# Fitting a nanobody to a mixed charged and nonpolar surface

A site that mixes charged and nonpolar side chains poses two demands at once. Charges need polar partners when a binder displaces their water, while nonpolar patches need a close fit in shape. The target here, a HIT family protein from Actinomycetes, presented such a surface, with acidic, basic and hydrophobic residues spread across helices, strands and a loop.

Target sequence: MLLPVRWPRAQRRPVQACMRIRINASLGLPKLARVVTLLTSTKGSRPMPASSPPAGCLFCQSTNAELNKIVADNKTCYARWDNFPASDGHLEIVPKRHVVSFFELTPEEVQDAYALMVEAREAVAKRWNAQGYTIGVNEGRAAGRTVDHLHIHLIPRYFGDVPDPRGGVRRILPDCDPDSWAKPRREPVGSTI

Starting nanobody sequence: QVQLVESGGALVQPGGSLRLSCAASGRVFSIFSMRWYRQAPGKEREWVAYILFSSGIILYEDSVKGRFTISRDDARNTVYLQMNSLKPEDTAVYYCAALASDDGGIDLYWGQGTQVTVSS

Co-folded model of the target and the binder:
Amino acid sequence: MLLPVRWPRAQRRPVQACMRIRINASLGLPKLARVVTLLTSTKGSRPMPASSPPAGCLFCQSTNAELNKIVADNKTCYARWDNFPASDGHLEIVPKRHVVSFFELTPEEVQDAYALMVEAREAVAKRWNAQGYTIGVNEGRAAGRTVDHLHIHLIPRYFGDVPDPRGGVRRILPDCDPDSWAKPRREPVGSTI
Amino acid sequence: QVQLVESGGALVQPGGSLRLSCAASGRVFSIFSMRWYRQAPGKEREWVAYILFSSGIILYEDSVKGRFTISRDDARNTVYLQMNSLKPEDTAVYYCAALASDDGGIDLYWGQGTQVTVSS
Repeated sequence: MLLPVRWPRAQRRPVQACMRIRINASLGLPKLARVVTLLTSTKGSRPMPASSPPAGCLFCQSTNAELNKIVADNKTCYARWDNFPASDGHLEIVPKRHVVSFFELTPEEVQDAYALMVEAREAVAKRWNAQGYTIGVNEGRAAGRTVDHLHIHLIPRYFGDVPDPRGGVRRILPDCDPDSWAKPRREPVGSTI
Repeated sequence: QVQLVESGGALVQPGGSLRLSCAASGRVFSIFSMRWYRQAPGKEREWVAYILFSSGIILYEDSVKGRFTISRDDARNTVYLQMNSLKPEDTAVYYCAALASDDGGIDLYWGQGTQVTVSS
């Protein structure tokens, strides 16, 4: 006889730091050089730049230990711990080349990024006993990109870290209603047309 | 905590072969992978290859594929790099590193390096 899986009722704290562009980051932007850096970011013409990285790019400074706490690297990519982790073990996979878009990665970079993700996930699973993962990229400003250097998030998930984990990545849009495709029943309360 | 010791570096002629070893010792909670890097004079250290311990997945940097082979001997806690068809551009100090867990963290632990020189 199969027993139903119970969802945990208790929620874990904290999840405060990840879901918003922090007002401090927005308001406190030291800007002139970074604005120029953002304006010179052009996509698509060369997957393998020989040019110098933009000044002030955090992710281009992969060897700067004050800015990047490295988990591991390979030829074209590195993994780093997130500075503002959404959960224990939150990290990013980052190409060493200054590339803005996930869709501008070379095949070698895609292979290298995946290999690091596999390696980092195994280490995180053992260290924190993660029970799931949300993996994603904020591609484009409409999706919340604030730094013009690609970083692929790996966010470990734990039962109880939110009250209802259904919907997953759909929840980044606040009107997500997971009951709309998986709801077996709703208490009927005076329907409105 | 984790100590890594490389050996096997030497002077060889172009087209020659070497086998590097990296032996791990000391107290280790978990080793997740072992990897090879190299650093040529005046250049940044670059990744060469790794092996994941749980799955056995192996990756190589493109310039060494088909010439270099990484392997492991779990009984001796040792990883090898067999280097064939060596070229002068393979001249470097070769470092092994391990991604491992100790008391409270996950870090890369590094060996001291072993010199490989490919020259006539």

All structures and effects on binding came from computational prediction, so they are plausible estimates and not measurements. Residues are numbered sequentially along each chain, not by an antibody scheme.

In the starting model, the nanobody used its framework and all three binding loops, CDR1 to CDR3. Its Ser33, Arg35, Leu52 and Leu99 gathered around the target's helical Glu119, while its framework residues Tyr37, Trp47 and Glu61 met the target's stretch from Asp73 to Lys75. Each candidate carried one mutation in the nanobody and was compared with the parent, meaning the best design up to that point.

## 1. Tyrosine in place of Ile106

With tyrosine in place of Ile106 in CDR3, predicted binding moved sharply downward. The isoleucine had nestled among the target's Trp81, Ala123, Arg127 and Trp128, whereas the tyrosine candidate could not be placed reliably. This largely hydrophobic niche probably suited a compact aliphatic group better than a long ring with a polar tip. Ile106 stayed.

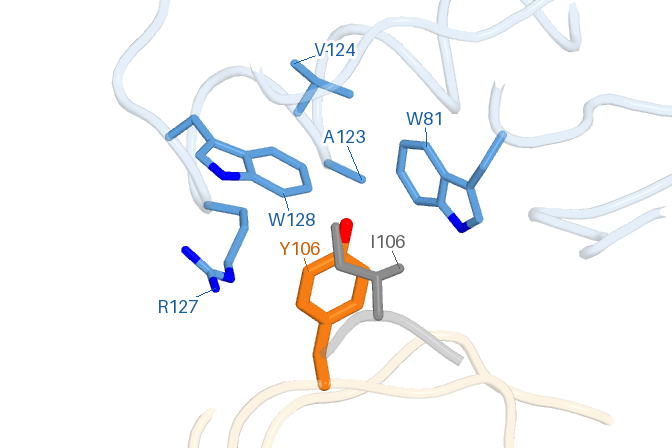
Tyrosine (orange) in place of Ile106 (gray), laid onto the parent's pose, with target residues including Trp81, Ala123, Arg127 and Trp128 in blue. The close-ups each come from a single predicted structure, whose polar contacts are dashed; a bond that most other predictions lack is treated as absent in the text.

## 2. Arginine in place of Leu99

Putting arginine in place of Leu99 in CDR3 left the parent as much the better predicted binder. Leucine had rested against the target's Val71 and Glu119, bridging a strand and a helix. Arginine might have been expected to pair with the glutamate, but no dependable bound arrangement emerged. Its length and charge may have been hard to accommodate beside the valine, and leucine was kept.

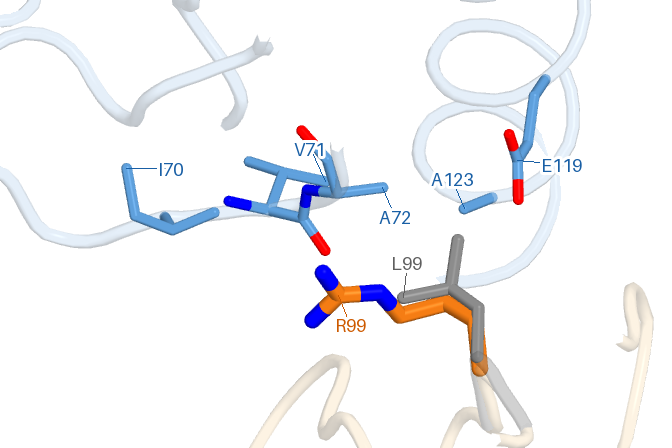
Arginine in place of Leu99, laid onto the parent's pose, with the target's Val71, Ala72, Glu119 and Ala123.

## 3. Isoleucine in place of Phe32

For isoleucine in place of Phe32 in CDR1, the computed binding verdict was favorable. Phenylalanine had lain against the target's Ala123 and Lys126. Isoleucine kept only the alanine contact, and the nanobody shifted on the target. A lost contact does not explain a gain, but the smaller side chain may have let the loop settle more comfortably against the helix. This candidate became the parent.

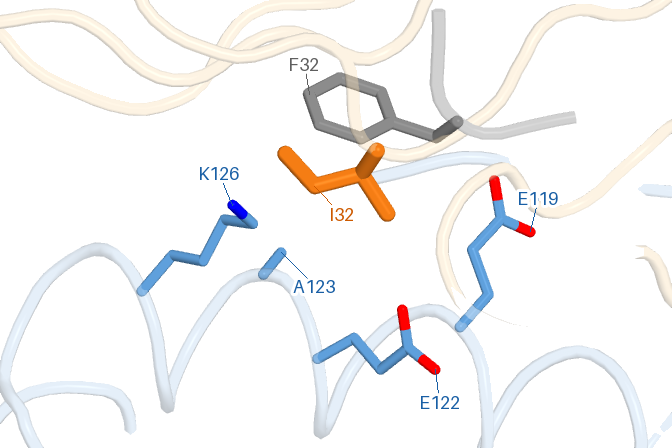
Isoleucine in place of Phe32, with the target's Glu119, Glu122, Ala123 and Lys126.

## 4. Tryptophan in place of Leu99

Built from the new parent, the candidate with tryptophan in place of Leu99 was predicted to be a far weaker binder. Where leucine had fitted against the target's Val71 and Glu119, tryptophan gave no trustworthy model of the complex. Since a charged and an aromatic replacement had both fared badly, their shared bulk was the likeliest cause. The mutation was dropped.

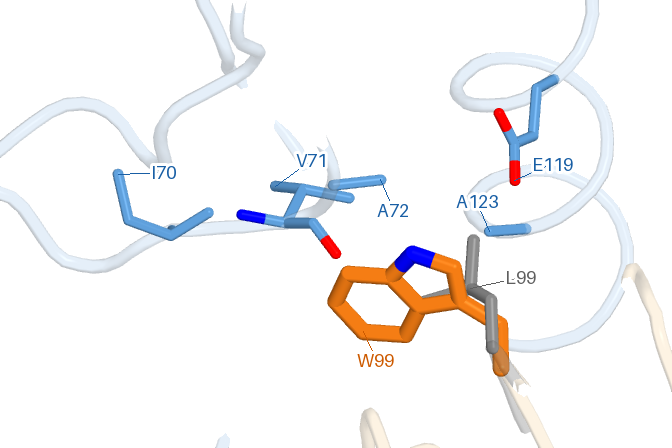
Tryptophan in place of Leu99, laid onto the parent's pose, with the target's Val71, Ala72, Glu119 and Ala123.

## 5. Methionine in place of Leu52

Methionine in place of Leu52 in CDR2 sent predicted binding downward. In the parent, leucine touched the target's Glu119 and Glu122. Methionine kept both and reached the target's Val118, while the nanobody's Ile32 gained contact with Glu122. These added contacts did not account for the decline, although a flexible methionine generally costs more to hold still than a branched leucine. The parent was retained.

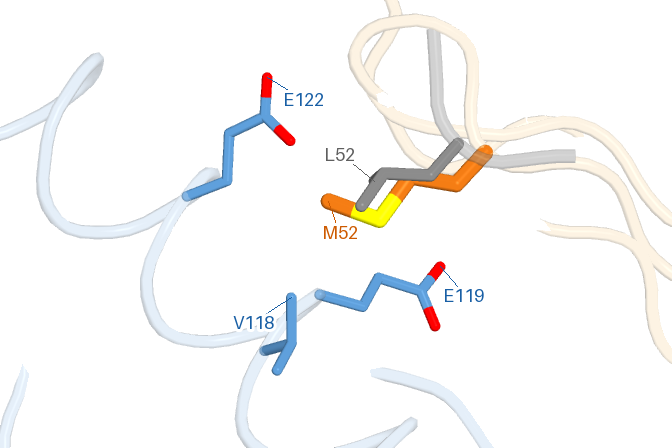
Methionine in place of Leu52, with the target's Val118, Glu119 and Glu122.

## 6. Lysine in place of Arg35

With lysine in place of Arg35 in CDR1, the parent remained the better binder in the prediction. Both side chains formed a hydrogen bond to the backbone of the target's Asp73 and a salt bridge with its Glu119. Elsewhere, however, the nanobody's Leu52 lost contact with the target's Glu119, and its Ile106 with the target's Trp128. Making the same links with a shorter side chain may have disturbed the surrounding fit, and arginine stayed.

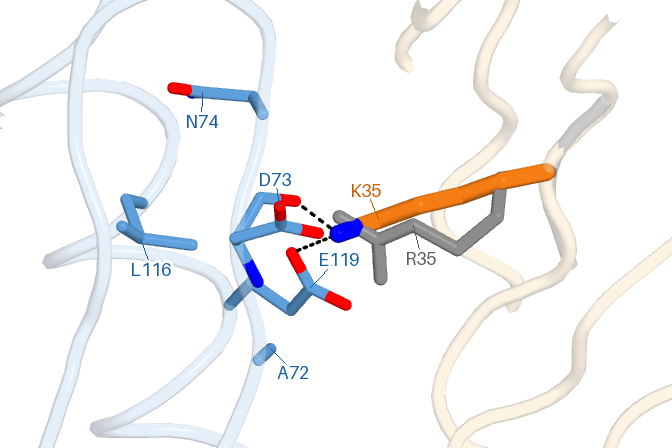
Lysine in place of Arg35, with the parent laid onto the new pose beside the target's Ala72, Asp73 and Glu119.

## 7. Valine in place of Ser101

The predicted verdict on valine in place of Ser101 in CDR3 was favorable. Serine had only grazed the target's Arg127, but valine sat against both that residue and Ala123. The nanobody's Ile32 also picked up the target's Glu122. Valine's methyl groups plausibly covered the alanine and the hydrocarbon stem of the arginine, since even a charged residue offers nonpolar surface. This candidate, carrying Ile32 and Val101, became the parent.

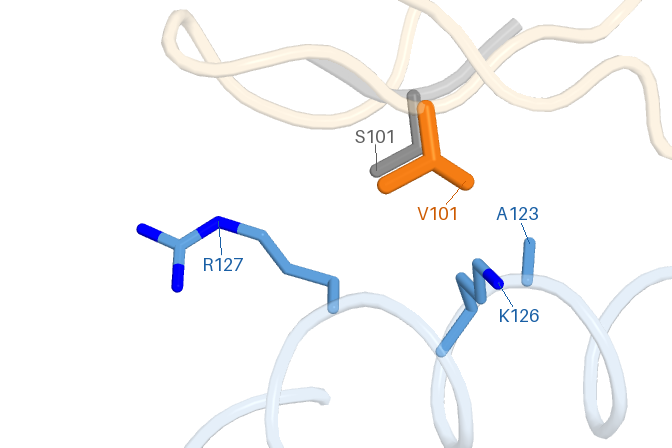
Valine in place of Ser101, with the target's Ala123, Lys126 and Arg127.

## 8. Isoleucine in place of Leu108

Made from that parent, the candidate with isoleucine in place of Leu108 in CDR3 was modelled as the weaker binder. Leucine had brushed the target's strand residues Val71 and Ala72, and isoleucine brushed only Val71. The two side chains are isomers, so the position of the branch presumably mattered, though such faint contacts offered little explanation. Leu108 was kept.

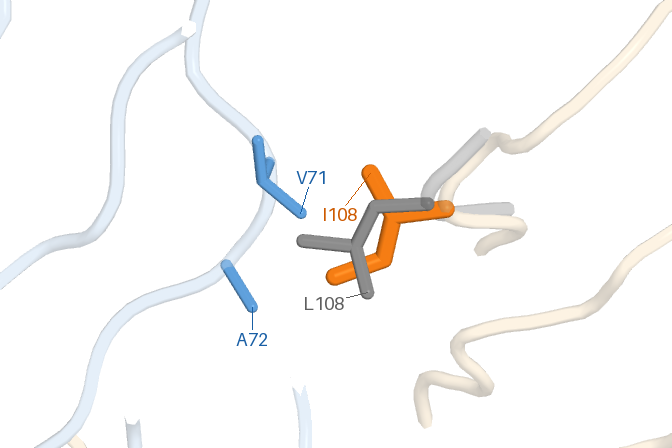
Isoleucine in place of Leu108, with the target's Val71 and Ala72.

## 9. Tyrosine in place of Ser33

Tyrosine in place of Ser33 in CDR1 took expected binding steeply downward. Serine had sat close against the target's Glu119 and formed a hydrogen bond with it. With tyrosine, the nanobody's position became uncertain. Both residues carry a hydroxyl, but tyrosine holds it much farther from the backbone, probably too far to reproduce that bond. The parent was unchanged.

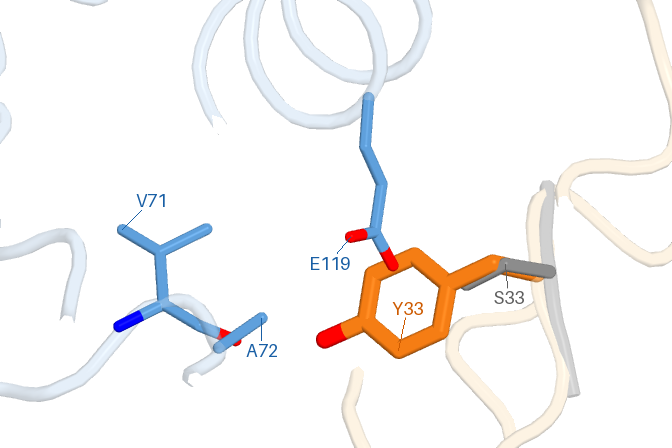
Tyrosine in place of Ser33, laid onto the parent's pose, with the target's Val71, Ala72 and Glu119.

## 10. Lysine in place of Leu59

Once lysine stood in place of Leu59 in CDR2, the parent was by far the better predicted binder. Leucine had made only glancing contact with the target's Ala115, and lysine found no consistent partner. The nanobody moved, separating its Ser30 from the target's Lys126 and its Tyr50 from the target's Glu119. An unpaired charge at this position may have unsettled the wider interface. The mutation was not carried forward.

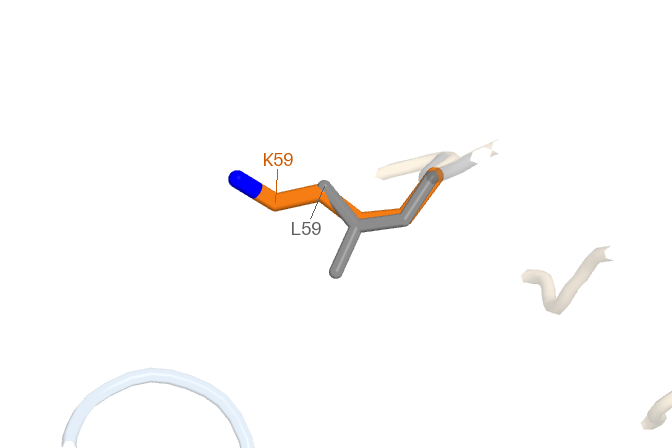
Lysine in place of Leu59, with the parent laid onto the new pose and no target residue near enough to be drawn.

## 11. Tryptophan in place of Ser30

For tryptophan in place of Ser30 in CDR1, the modelled binding verdict was neutral. Serine had both touched the target's Lys126 and formed a hydrogen bond with it. Tryptophan kept the contact without the bond, and the nanobody's placement changed. A broad ring against the lysine may have roughly repaid the lost polar interaction. With no clear gain, Ser30 stayed.

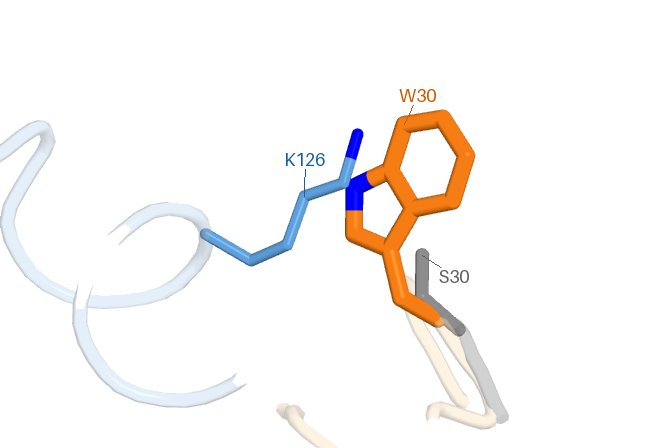
Tryptophan in place of Ser30, with the target's Lys126.

## 12. Tyrosine in place of Ile32

The candidate with tyrosine in place of Ile32 was computed to bind far more weakly than its parent. Isoleucine had leaned on the target's Glu122 and Ala123, while tyrosine yielded no convincing complex. Phenylalanine had been tolerated here in the starting design, so the extra hydroxyl, or a tighter space now that the nanobody carried Val101, may have compounded the cost of a ring. Ile32 was retained.

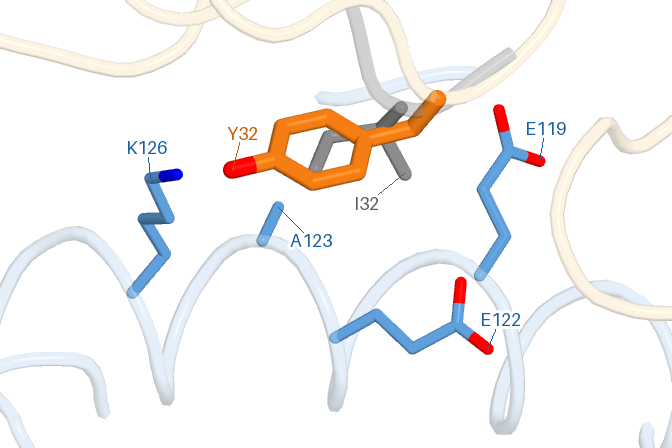
Tyrosine in place of Ile32, with the target's Glu119, Glu122, Ala123 and Lys126.

## 13. Arginine in place of Ile32

With arginine in place of Ile32, the direction of predicted binding was sharply downward. Isoleucine's contacts with the target's Glu122 and Ala123 gave way to an uncertain placement, despite the acidic partners nearby. Taken with phenylalanine and tyrosine, this suggested that the position favored a compact nonpolar side chain over a larger one, even of complementary charge. The parent stood.

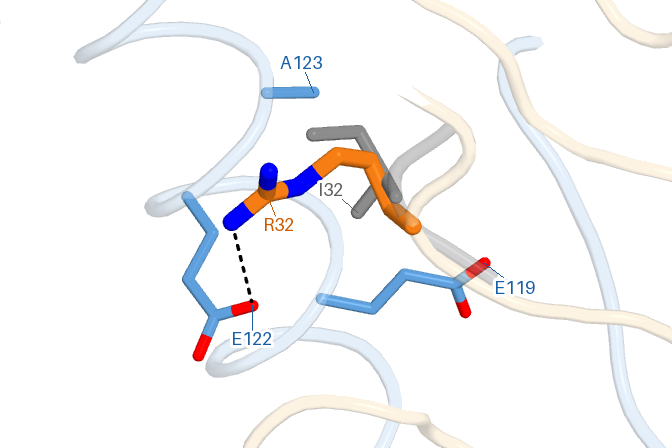
Arginine in place of Ile32, with the target's Glu119, Glu122 and Ala123.

## 14. Arginine in place of Leu52

Introducing arginine in place of Leu52 left the parent ahead in predicted binding. Leucine had pressed against the target's Glu119 and Glu122, whereas arginine merely skimmed them and Val118, forming no salt bridge. As with methionine, a longer and more flexible chain seemed a poorer match for this face of the helix. Leucine was kept.

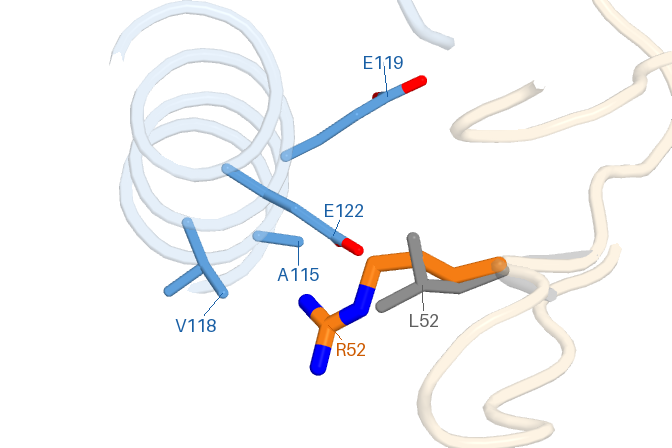
Arginine in place of Leu52, with the parent laid onto the new pose beside the target's Val118, Glu119 and Glu122.

## 15. Arginine in place of Ser33

On arginine in place of Ser33, the computed binding verdict was strongly unfavorable. Serine's hydrogen bond to the target's Glu119 could in principle have become a salt bridge, but the complex could not be modelled with any assurance. The nanobody's Arg35 already paired with that glutamate, and there was probably little room for another long side chain. Ser33 remained.

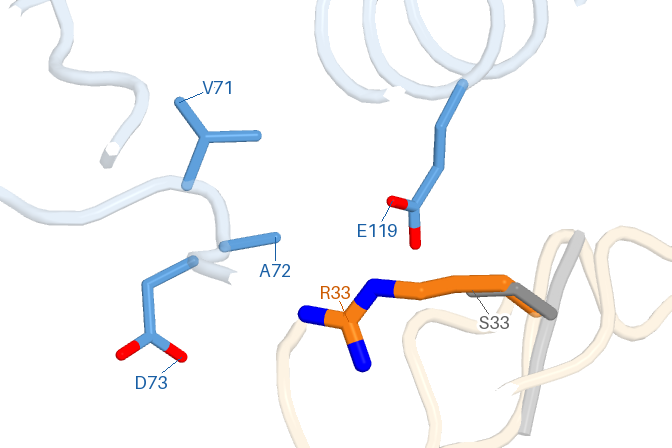
Arginine in place of Ser33, laid onto the parent's pose, with the target's Val71, Ala72, Asp73 and Glu119.

## 16. Asparagine in place of Ser33

Derived from the same parent, the candidate with asparagine in place of Ser33 was a much weaker predicted binder. Asparagine can donate hydrogen bonds, yet no reliable arrangement replaced serine's close contact with the target's Glu119. Alongside tyrosine and arginine, this implied that even a modest increase in size was too much here. The mutation was set aside.

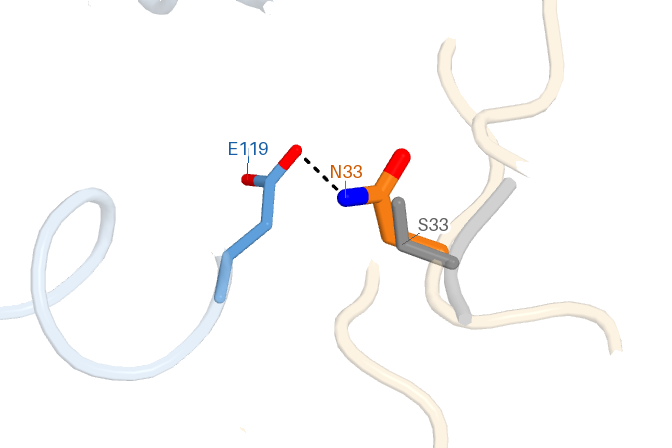
Asparagine in place of Ser33, with the target's Glu119.

## 17. Phenylalanine in place of Leu59

With phenylalanine in place of Leu59, the parent was still expected to bind better. The ring made fuller contact with the target's Ala115 than leucine had, but the nanobody's Leu52 lost contact with the target's Glu122. As with lysine, though less severely, a change here appeared to cost packing elsewhere. Leu59 stayed.

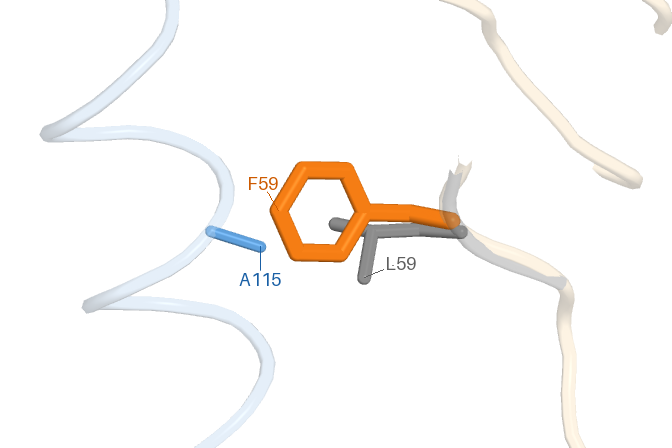
Phenylalanine in place of Leu59, with the parent laid onto the new pose beside the target's Ala115.

## The resulting design and the target's preferences

The best design overall was candidate 7, with isoleucine in place of Phe32 and valine in place of Ser101. It was predicted to bind far better than the starting nanobody, and its interface was modelled with confidence.

Final nanobody sequence: QVQLVESGGALVQPGGSLRLSCAASGRVFSIISMRWYRQAPGKEREWVAYILFSSGIILYEDSVKGRFTISRDDARNTVYLQMNSLKPEDTAVYYCAALAVDDGGIDLYWGQGTQVTVSS

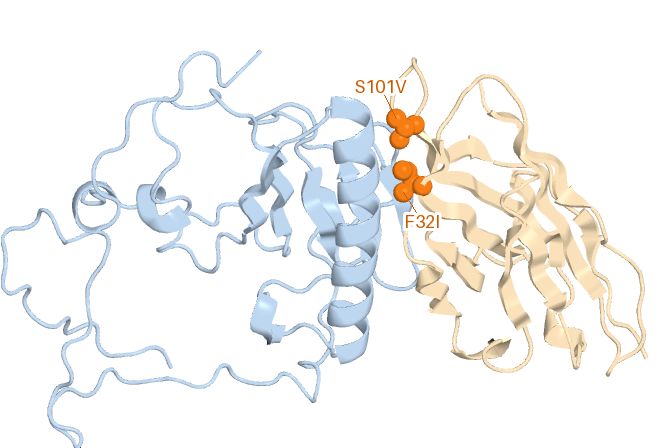
The whole final complex, with the target in pale blue, the nanobody in pale orange and its changed side chains, Ile32 and Val101, as orange spheres.

The predictions favored a closely fitted polar center around the target's Glu119, with a small hydrogen bond donor, serine, at nanobody position 33 and an arginine at 35. Further out, the nanobody's Tyr37, Ser54 and Ser30 formed hydrogen bonds to the target's Asp73, Glu122 and Lys126, respectively, while its Trp47 and Glu61 met the target's loop at Lys75. Of these outer positions only 30 was varied, and it accepted tryptophan without clear gain or loss.

Around that center, the predictions favored compact, branched, nonpolar side chains. The nanobody's Ile32, Val101 and Ile106 surrounded the target's Ala123, and leucine outperformed every alternative tried at nanobody positions 52, 59, 99 and 108. They disfavored enlarging Ser33, shortening Arg35 to lysine, placing aromatic rings at 32, 59, 99 or 106, and adding positive charge at 32, 33, 52, 59 or 99. On this target, a nearby glutamate or an extra contact was a poor guide to predicted binding, and the side chains that fared best appeared to be those that fitted without disturbing their neighbors' contacts.